Engineer: The target is ribonuclease E inhibitor RraB from Citromicrobium bathyomarinum: MSVSDERLAAEWATDDEVLRSLASNGDQPEIVRSVDVSFIGDQHQLEALAKDFQADGFELAYWSETDAGEPWLFLKRIQKSDRATIHSMTRRCLQAAEEFGVEHDGWGCMAHNANGPIDNENPA

The starting nanobody, numbered sequentially along its chain, is: QVQLVESGGGLVQAGGSLRLSCAASGRTSSINVVGWFRQAPGKEREIVGAISLKYGITYYADSVRGRVTISRDYAQNTVYLQMNSLKPEDTAVYYCAARYGHFFGGLPREGLYLYWGQGTQVTVSS

Co-folded model of the target and the binder:
């Protein structure tokens, strides 16, 4: 089953909201950084997805599990956070979620400026 | 399972400030986003703001932008909502909520939040 145009448009609108949040936190999208994507589903299907994503430059970040004990896969890639790159990444993730029968949980990264990652944990 | 407990609510005069706390306990390693929601009498519950615990990225609703700040204290598994320049229309029950996943779109979507606190009352008098 392919990802519908409606689903993709909704997810891209969601991406744009996240990108506006990154910008509000000082992000400069042309700077490369580690971007995480994550999926929830069957262990065997997630392992197959992880292998398939190697061709796209993703590598294993780590495994976790949900509160219900479901396998939870995190992959990472060094990339920019510009809109075209994020939209292309989201399309790929939604297509893979459909192909492997797993849930695309989403994506994230730290905001970055010329000095590196912006950490708001304990500002002074 | 995760338990969330809000505190810091109360009565405050308009123009005043208040800091709410959301203390998390249990399997807190499974949550990545904490949101603050509020429900005024007779209104639907609405997002106030949210923070990604992993990335430190914050989101604020337009109605409160510039007046609130969300921050976190990893050592105490606590997220704070600092509210300034309070108005009578900020009177509501305030909830903290948590969910899986990274800082993604849908931060205002309360249906994505799996764990909810019991709420704390904030009353702003004129």
């Amino acid at each position: 089953m392919s990802v519908s145009d409606e689903r993709l448009a909704a997810e891209w609108a969601t991406d744009d909201e996240v990108l506006r949040s990154l910008a509000s936190n000082g992000d400069q999208p042309e700077i490369v950084r580690s971007v995480d994507v994550s999926f929830i589903g069957d262990q065997h299907q997630l392992e197959a997805l992880a292998k398939d994503f190697q061709a796209d430059g993703f590598e294993l970040a780590y495994w976790s599990e949900t509160d219900a004990g479901e396998p939870w896969l995190f992959l990472k890639r060094i990339q920019k956070s510009d809109r075209a790159t994020i939209h292309s990444m989201t399309r790929r993730c939604l297509q893979a979620a459909e192909e492997f029968g797993v849930e695309h949980d989403g994506w994230g990264c730290m905001a970055h400026n010329a000095n590196g990652p912006i950490d708001n944990e304990n500002p002074a | 399972q995760v338990q969330l407990v809000e505190s810091g609510g109360g009565l405050v005069q308009a123009g005043g400030s208040l800091r709410l706390s959301c203390a998390a306990s249990g399997r807190t390693s499974s949550i990545n986003v904490v949101g603050w929601f509020r429900q005024a009498p007779g209104k639907e519950r609405e997002i106030v703001g949210a923070i990604s615990l992993k990335y430190g990225i914050t989101y604020y609703a337009d109605s409160v932008r510039g007046r609130v700040t969300i921050s976190r204290d990893y050592a105490q598994n606590t997220v704070y909502l600092q509210m300034n320049s309070l108005k009578p229309e900020d009177t509501a029950v305030y909830y903290c909520a948590a969910r899986y996943g990274h800082f993604f779109g849908g931060l205002p979507r309360e249906g994505l939040y799996l764990y909810w606190g019991q709420g704390t009352q904030v009353t702003v008098s004129s």

Analyst: All structures and binding effects here are model predictions, and experiments might show something different.

Engineer: What does Y55→M in the binder's CDR2 do?

Analyst: It is predicted to weaken binding greatly. The tyrosine hydrogen-bonds to target D36 and lies against target G108, C109 and M110. Methionine has neither ring nor hydroxyl, and the mutant finds no reliable pose.

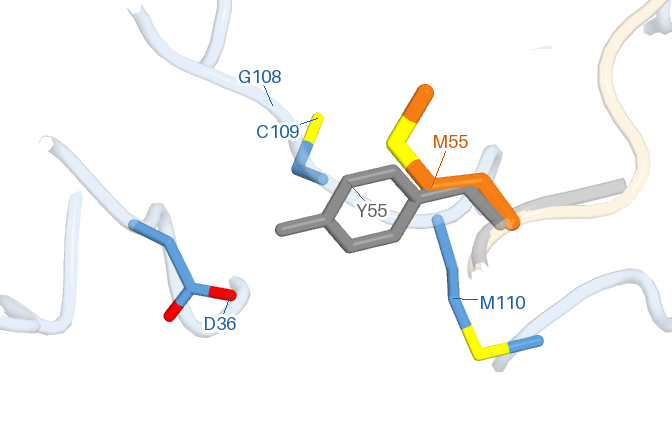
Y55→M laid onto the earlier pose, with the old side chain gray, the new one orange and target D36, G108, C109 and M110 blue. These views use one predicted model apiece and draw its polar contacts as dashes; some don't hold up in repeat predictions, and the text doesn't count them.

Engineer: And Y55→I + Y100→I, in CDR2 and CDR3?

Analyst: This mutant ranks far lower, with no dependable placement. It gives up both Y55 and the Y100 ring that rests on target T66, D67 and W72. Replacing Y55 was already costly alone, so Y100's share is unknown.

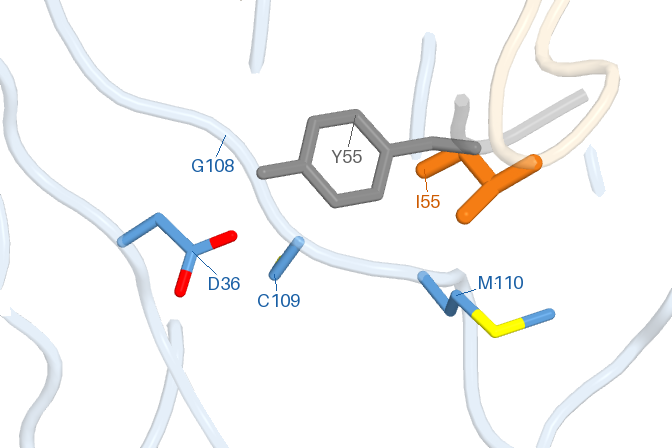
Y55→I laid onto the earlier pose, near target D36, G108, C109 and M110.

Engineer: What about G56→P in CDR2?

Analyst: Computed binding goes down sharply. The glycine backbone hydrogen-bonds to target N120, while the mutant's pose is uncertain. Proline lacks an amide hydrogen and restricts the backbone, either of which could disrupt that bond.

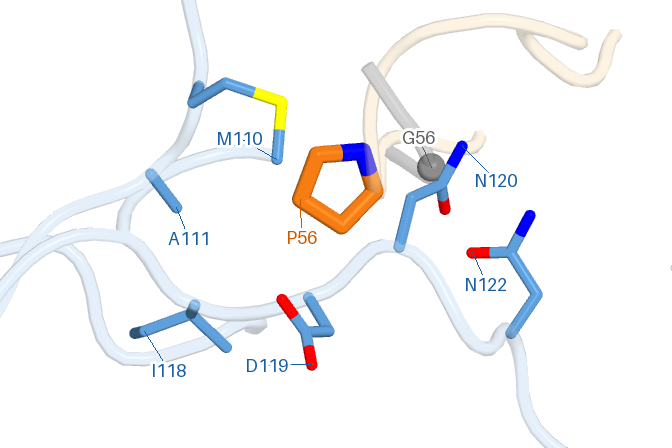
G56→P beside target M110, A111, I118, D119, N120 and N122.

Engineer: How does F104→Y in CDR3 fare?

Analyst: It is predicted to bind worse. The phenylalanine only grazes target T14, V18, W107 and G108. Tyrosine settles against V18, but its hydroxyl gains no hydrogen bond and may be poorly suited to that greasy spot.

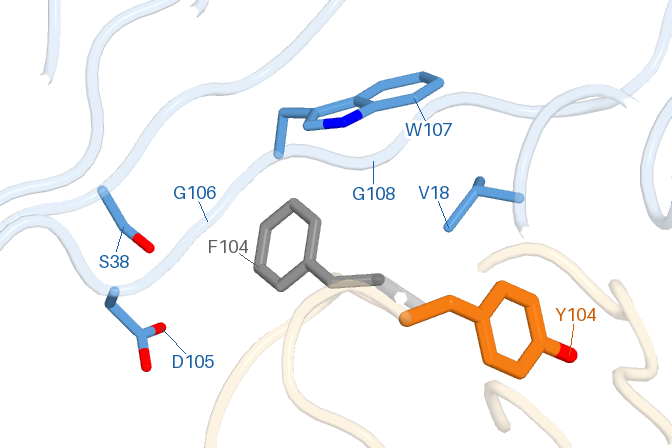
F104→Y with target V18, S38, D105, G106, W107 and G108.

Engineer: What happens with Y59→R + P108→Y, in CDR2 and CDR3?

Analyst: The pair is predicted to destabilize the complex severely. Binder Y59 just brushes target E17 and S21, and binder P108 has no consistent contact. With no trustworthy pose for the mutant, I can't explain the loss or assign it to either mutation.

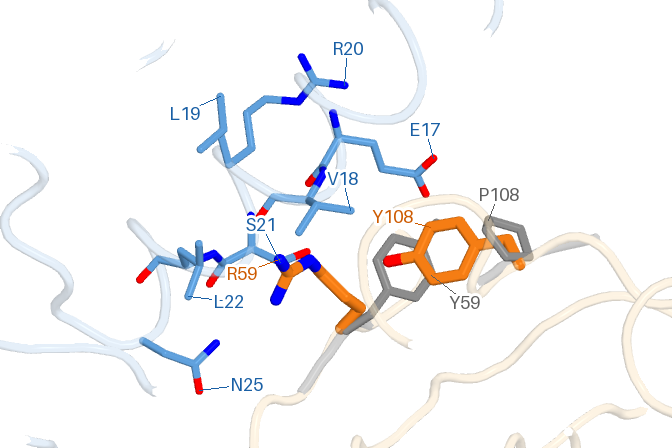
Y59→R + P108→Y laid onto the earlier pose, with target E17 through L22 and N25.

Engineer: And G106→R in the binder's CDR3?

Analyst: It ranks much lower. The glycine sits at the edge of target T14 and E17, and the mutant has no convincing pose. Despite the nearby acid, the loop may need glycine's small size or flexibility here.

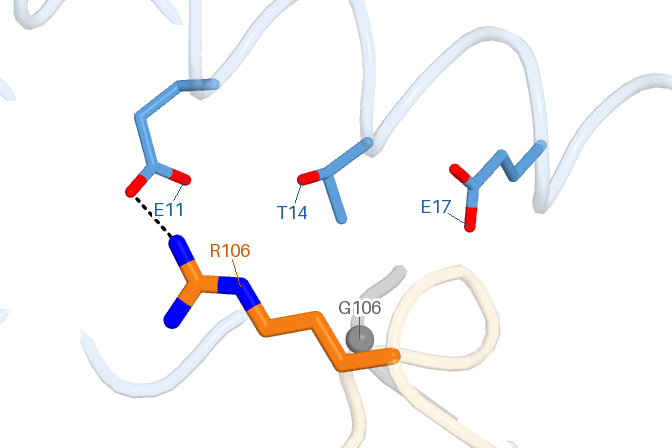
Binder G106→R near target E11, T14 and E17.

Engineer: What about I57→L + G101→R, in CDR2 and CDR3?

Analyst: Computed binding goes up substantially, and this becomes the current lead. Leucine keeps isoleucine's packing on target L22 and N25 but drops S21 and A111. Where glycine hardly reached target W72 and D105, arginine forms salt bridges with target E103 and D105. Binder F103 and F104 also gain contact with target T14 and S21, respectively, while binder Y74 leaves target E121. Charge pairing is a plausible cause, but neither mutation appears alone.

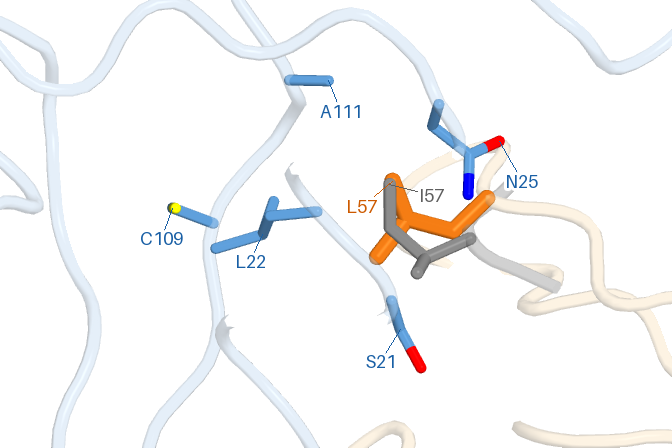
I57→L among target S21, L22, N25, C109 and A111.

Engineer: On that lead, what does K54→R in CDR2 do?

Analyst: It is predicted to strengthen binding, so it is carried forward. Arginine preserves lysine's hydrogen bond and packing with target Y62 and also reaches target F74, probably because its flat guanidinium group suits aromatic rings. Meanwhile, binder R101 trades its salt bridge with target E103 for closer contact with target D105.

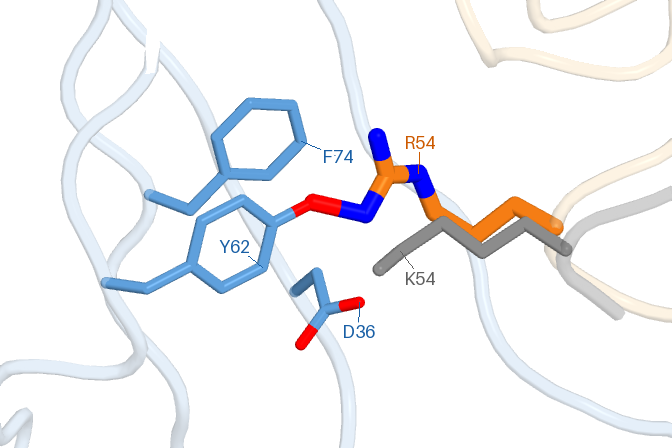
K54→R with target D36, Y62 and F74.

Engineer: How about F104→W in CDR3?

Analyst: The mutant is predicted to bind far worse. In the current lead, F104 rests on target S21 and bonds to it through its own backbone. Tryptophan still hydrogen-bonds to S21 but packs against target V18 instead. Together with the tyrosine result, this suggests that larger, more polar rings fit poorly.

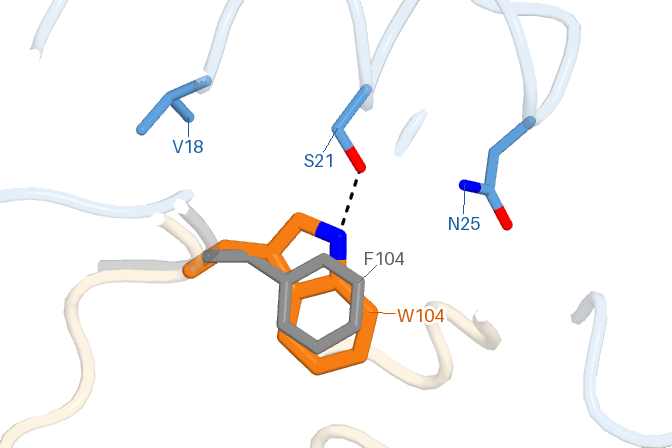
F104→W beside target V18, S21 and N25.

Engineer: And Y55→L in CDR2?

Analyst: Computed binding drops steeply, and no reliable pose emerges. Leucine cannot make tyrosine's hydrogen bond to target D36 or offer a flat face to target G108, C109 and M110. Hydrophobic bulk alone seems insufficient here.

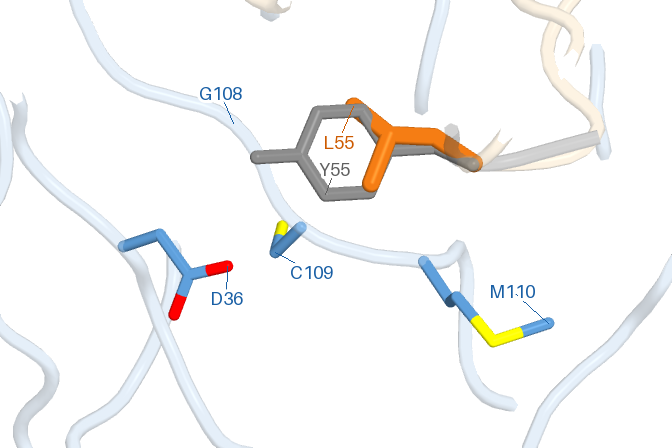
Y55→L laid against target D36, G108, C109 and M110.

Engineer: What does G105→R in the binder's CDR3 do?

Analyst: It is predicted to stabilize the complex, making this the current lead. Glycine only skimmed target E17 and V18. Arginine forms a salt bridge with target E11, lies along target T14, V18 and G106, and hydrogen-bonds to the backbone of target D105. Its length and charge appear to suit this site, though the pose also shifts: binder R101 gains target I40, for example, and binder R27 loses its bond to the target's D67 backbone.

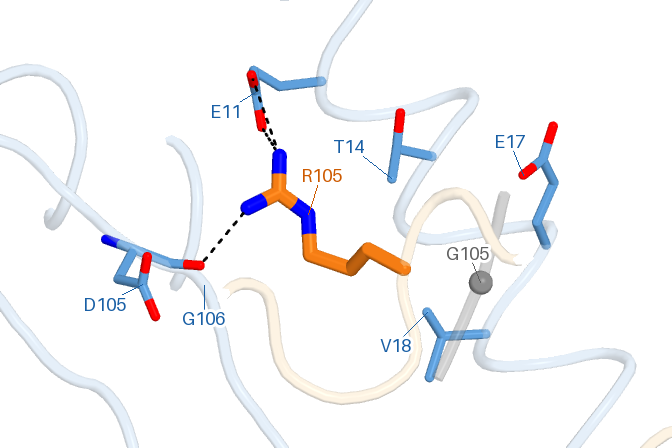
Binder G105→R with target E11, T14, E17, V18, D105 and G106.

Engineer: What about H102→F in CDR3?

Analyst: That mutant ranks far below the current lead. The histidine's backbone bond to target D105 disappears, and phenylalanine packs against target S38, F74, G106 and W107. Binder F103 loses S38, F74 and W107, so the new ring seems to displace its neighbor.

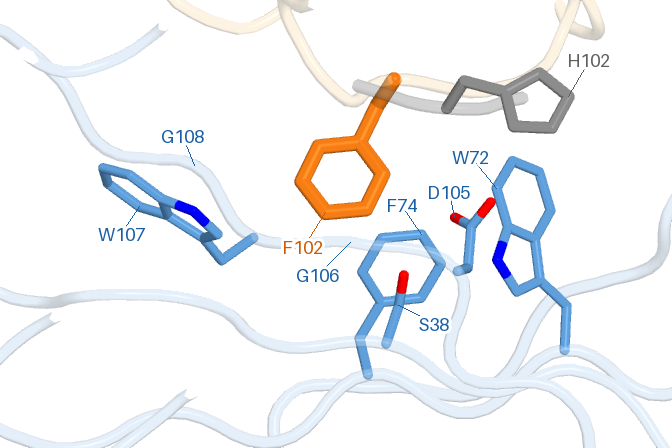
H102→F, with the old binder laid onto the new pose, among target S38, W72, F74 and D105 through G108.

Engineer: How does L114→D in CDR3 come out?

Analyst: It is predicted to weaken binding. Neither residue holds a steady target contact, but binder H102 loses its backbone bond to target D105, and binder R101 leaves target I40. The effect may be indirect, through loop shape or added negative charge near an acidic target.

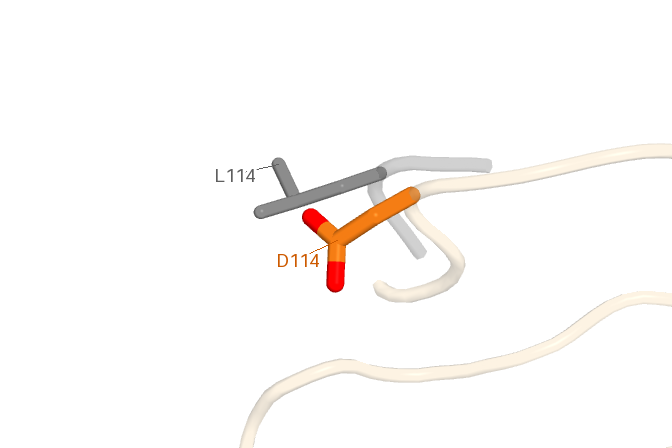
L114→D, with no target residue close enough to be drawn.

Engineer: And I51→N in CDR2?

Analyst: Computed binding falls a long way. Neither side chain consistently touches the target in this pose, and the small contact changes elsewhere don't explain the drop. Isoleucine may support CDR2 from within, a job for which polar asparagine is ill suited.

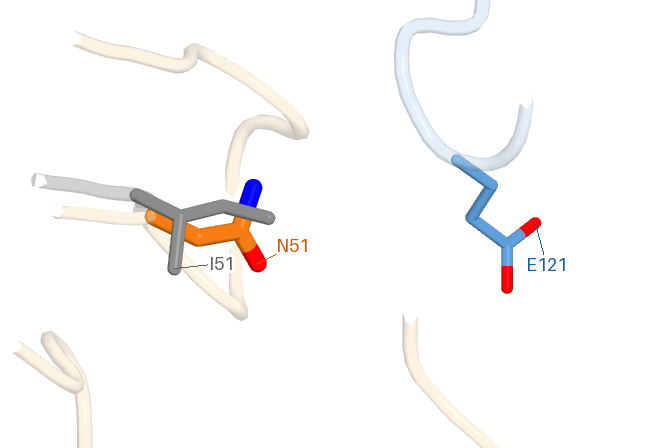
I51→N near target E121.

Engineer: What happens with F103→G in CDR3?

Analyst: It is predicted to bind much worse. The ring covers target V37, S38, F74 and D105 through G108, whereas glycine scarcely reaches W107. Binder H102 and F104 also lose their holds on target D105 and S21, respectively, suggesting that F103 anchors the loop.

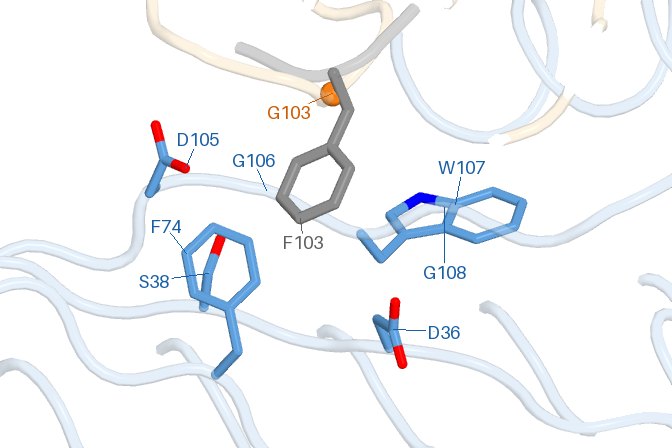
F103→G with target D36, S38, F74 and D105 through G108.

Engineer: Which design is best overall?

Analyst: The one carrying K54→R + I57→L + G101→R + G105→R, which ranks far above the start and has a confidently predicted interface: QVQLVESGGGLVQAGGSLRLSCAASGRTSSINVVGWFRQAPGKEREIVGAISLRYGLTYYADSVRGRVTISRDYAQNTVYLQMNSLKPEDTAVYYCAARYRHFFRGLPREGLYLYWGQGTQVTVSS

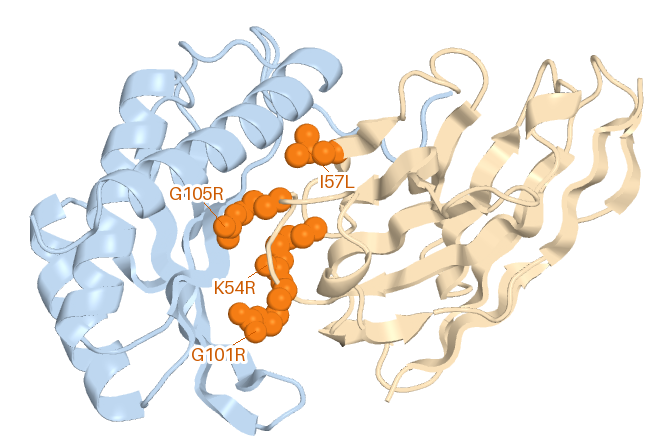
The whole final complex, with the target pale blue, the binder pale orange and the side chains that differ from the start as orange spheres.

Engineer: So what does this target want from a binder?

Analyst: The predictions favor two aromatic anchors: binder Y55, bonding to target D36 and covering G108 through M110, and binder F103, spread over the target strands around S38, F74 and W107. They also favor well-placed arginines, at binder 54 against target Y62 and F74, and at binder 105 reaching target E11. Binder R101 pairs with target E103 and D105, though its predicted benefit is inseparable from that of L57. Around these, binder R27, Y100 and Y115 hold target D67, and binder T58 bonds to target N25.

On the binder, the predictions favor keeping glycine at 56 and 106, histidine at 102, phenylalanine at 104, and the hydrophobic I51 and L114. They argue against aliphatic replacements at 55, stripping the ring from 103 or crowding it from 102, larger rings at 104, and adding arginine merely because an acid is nearby.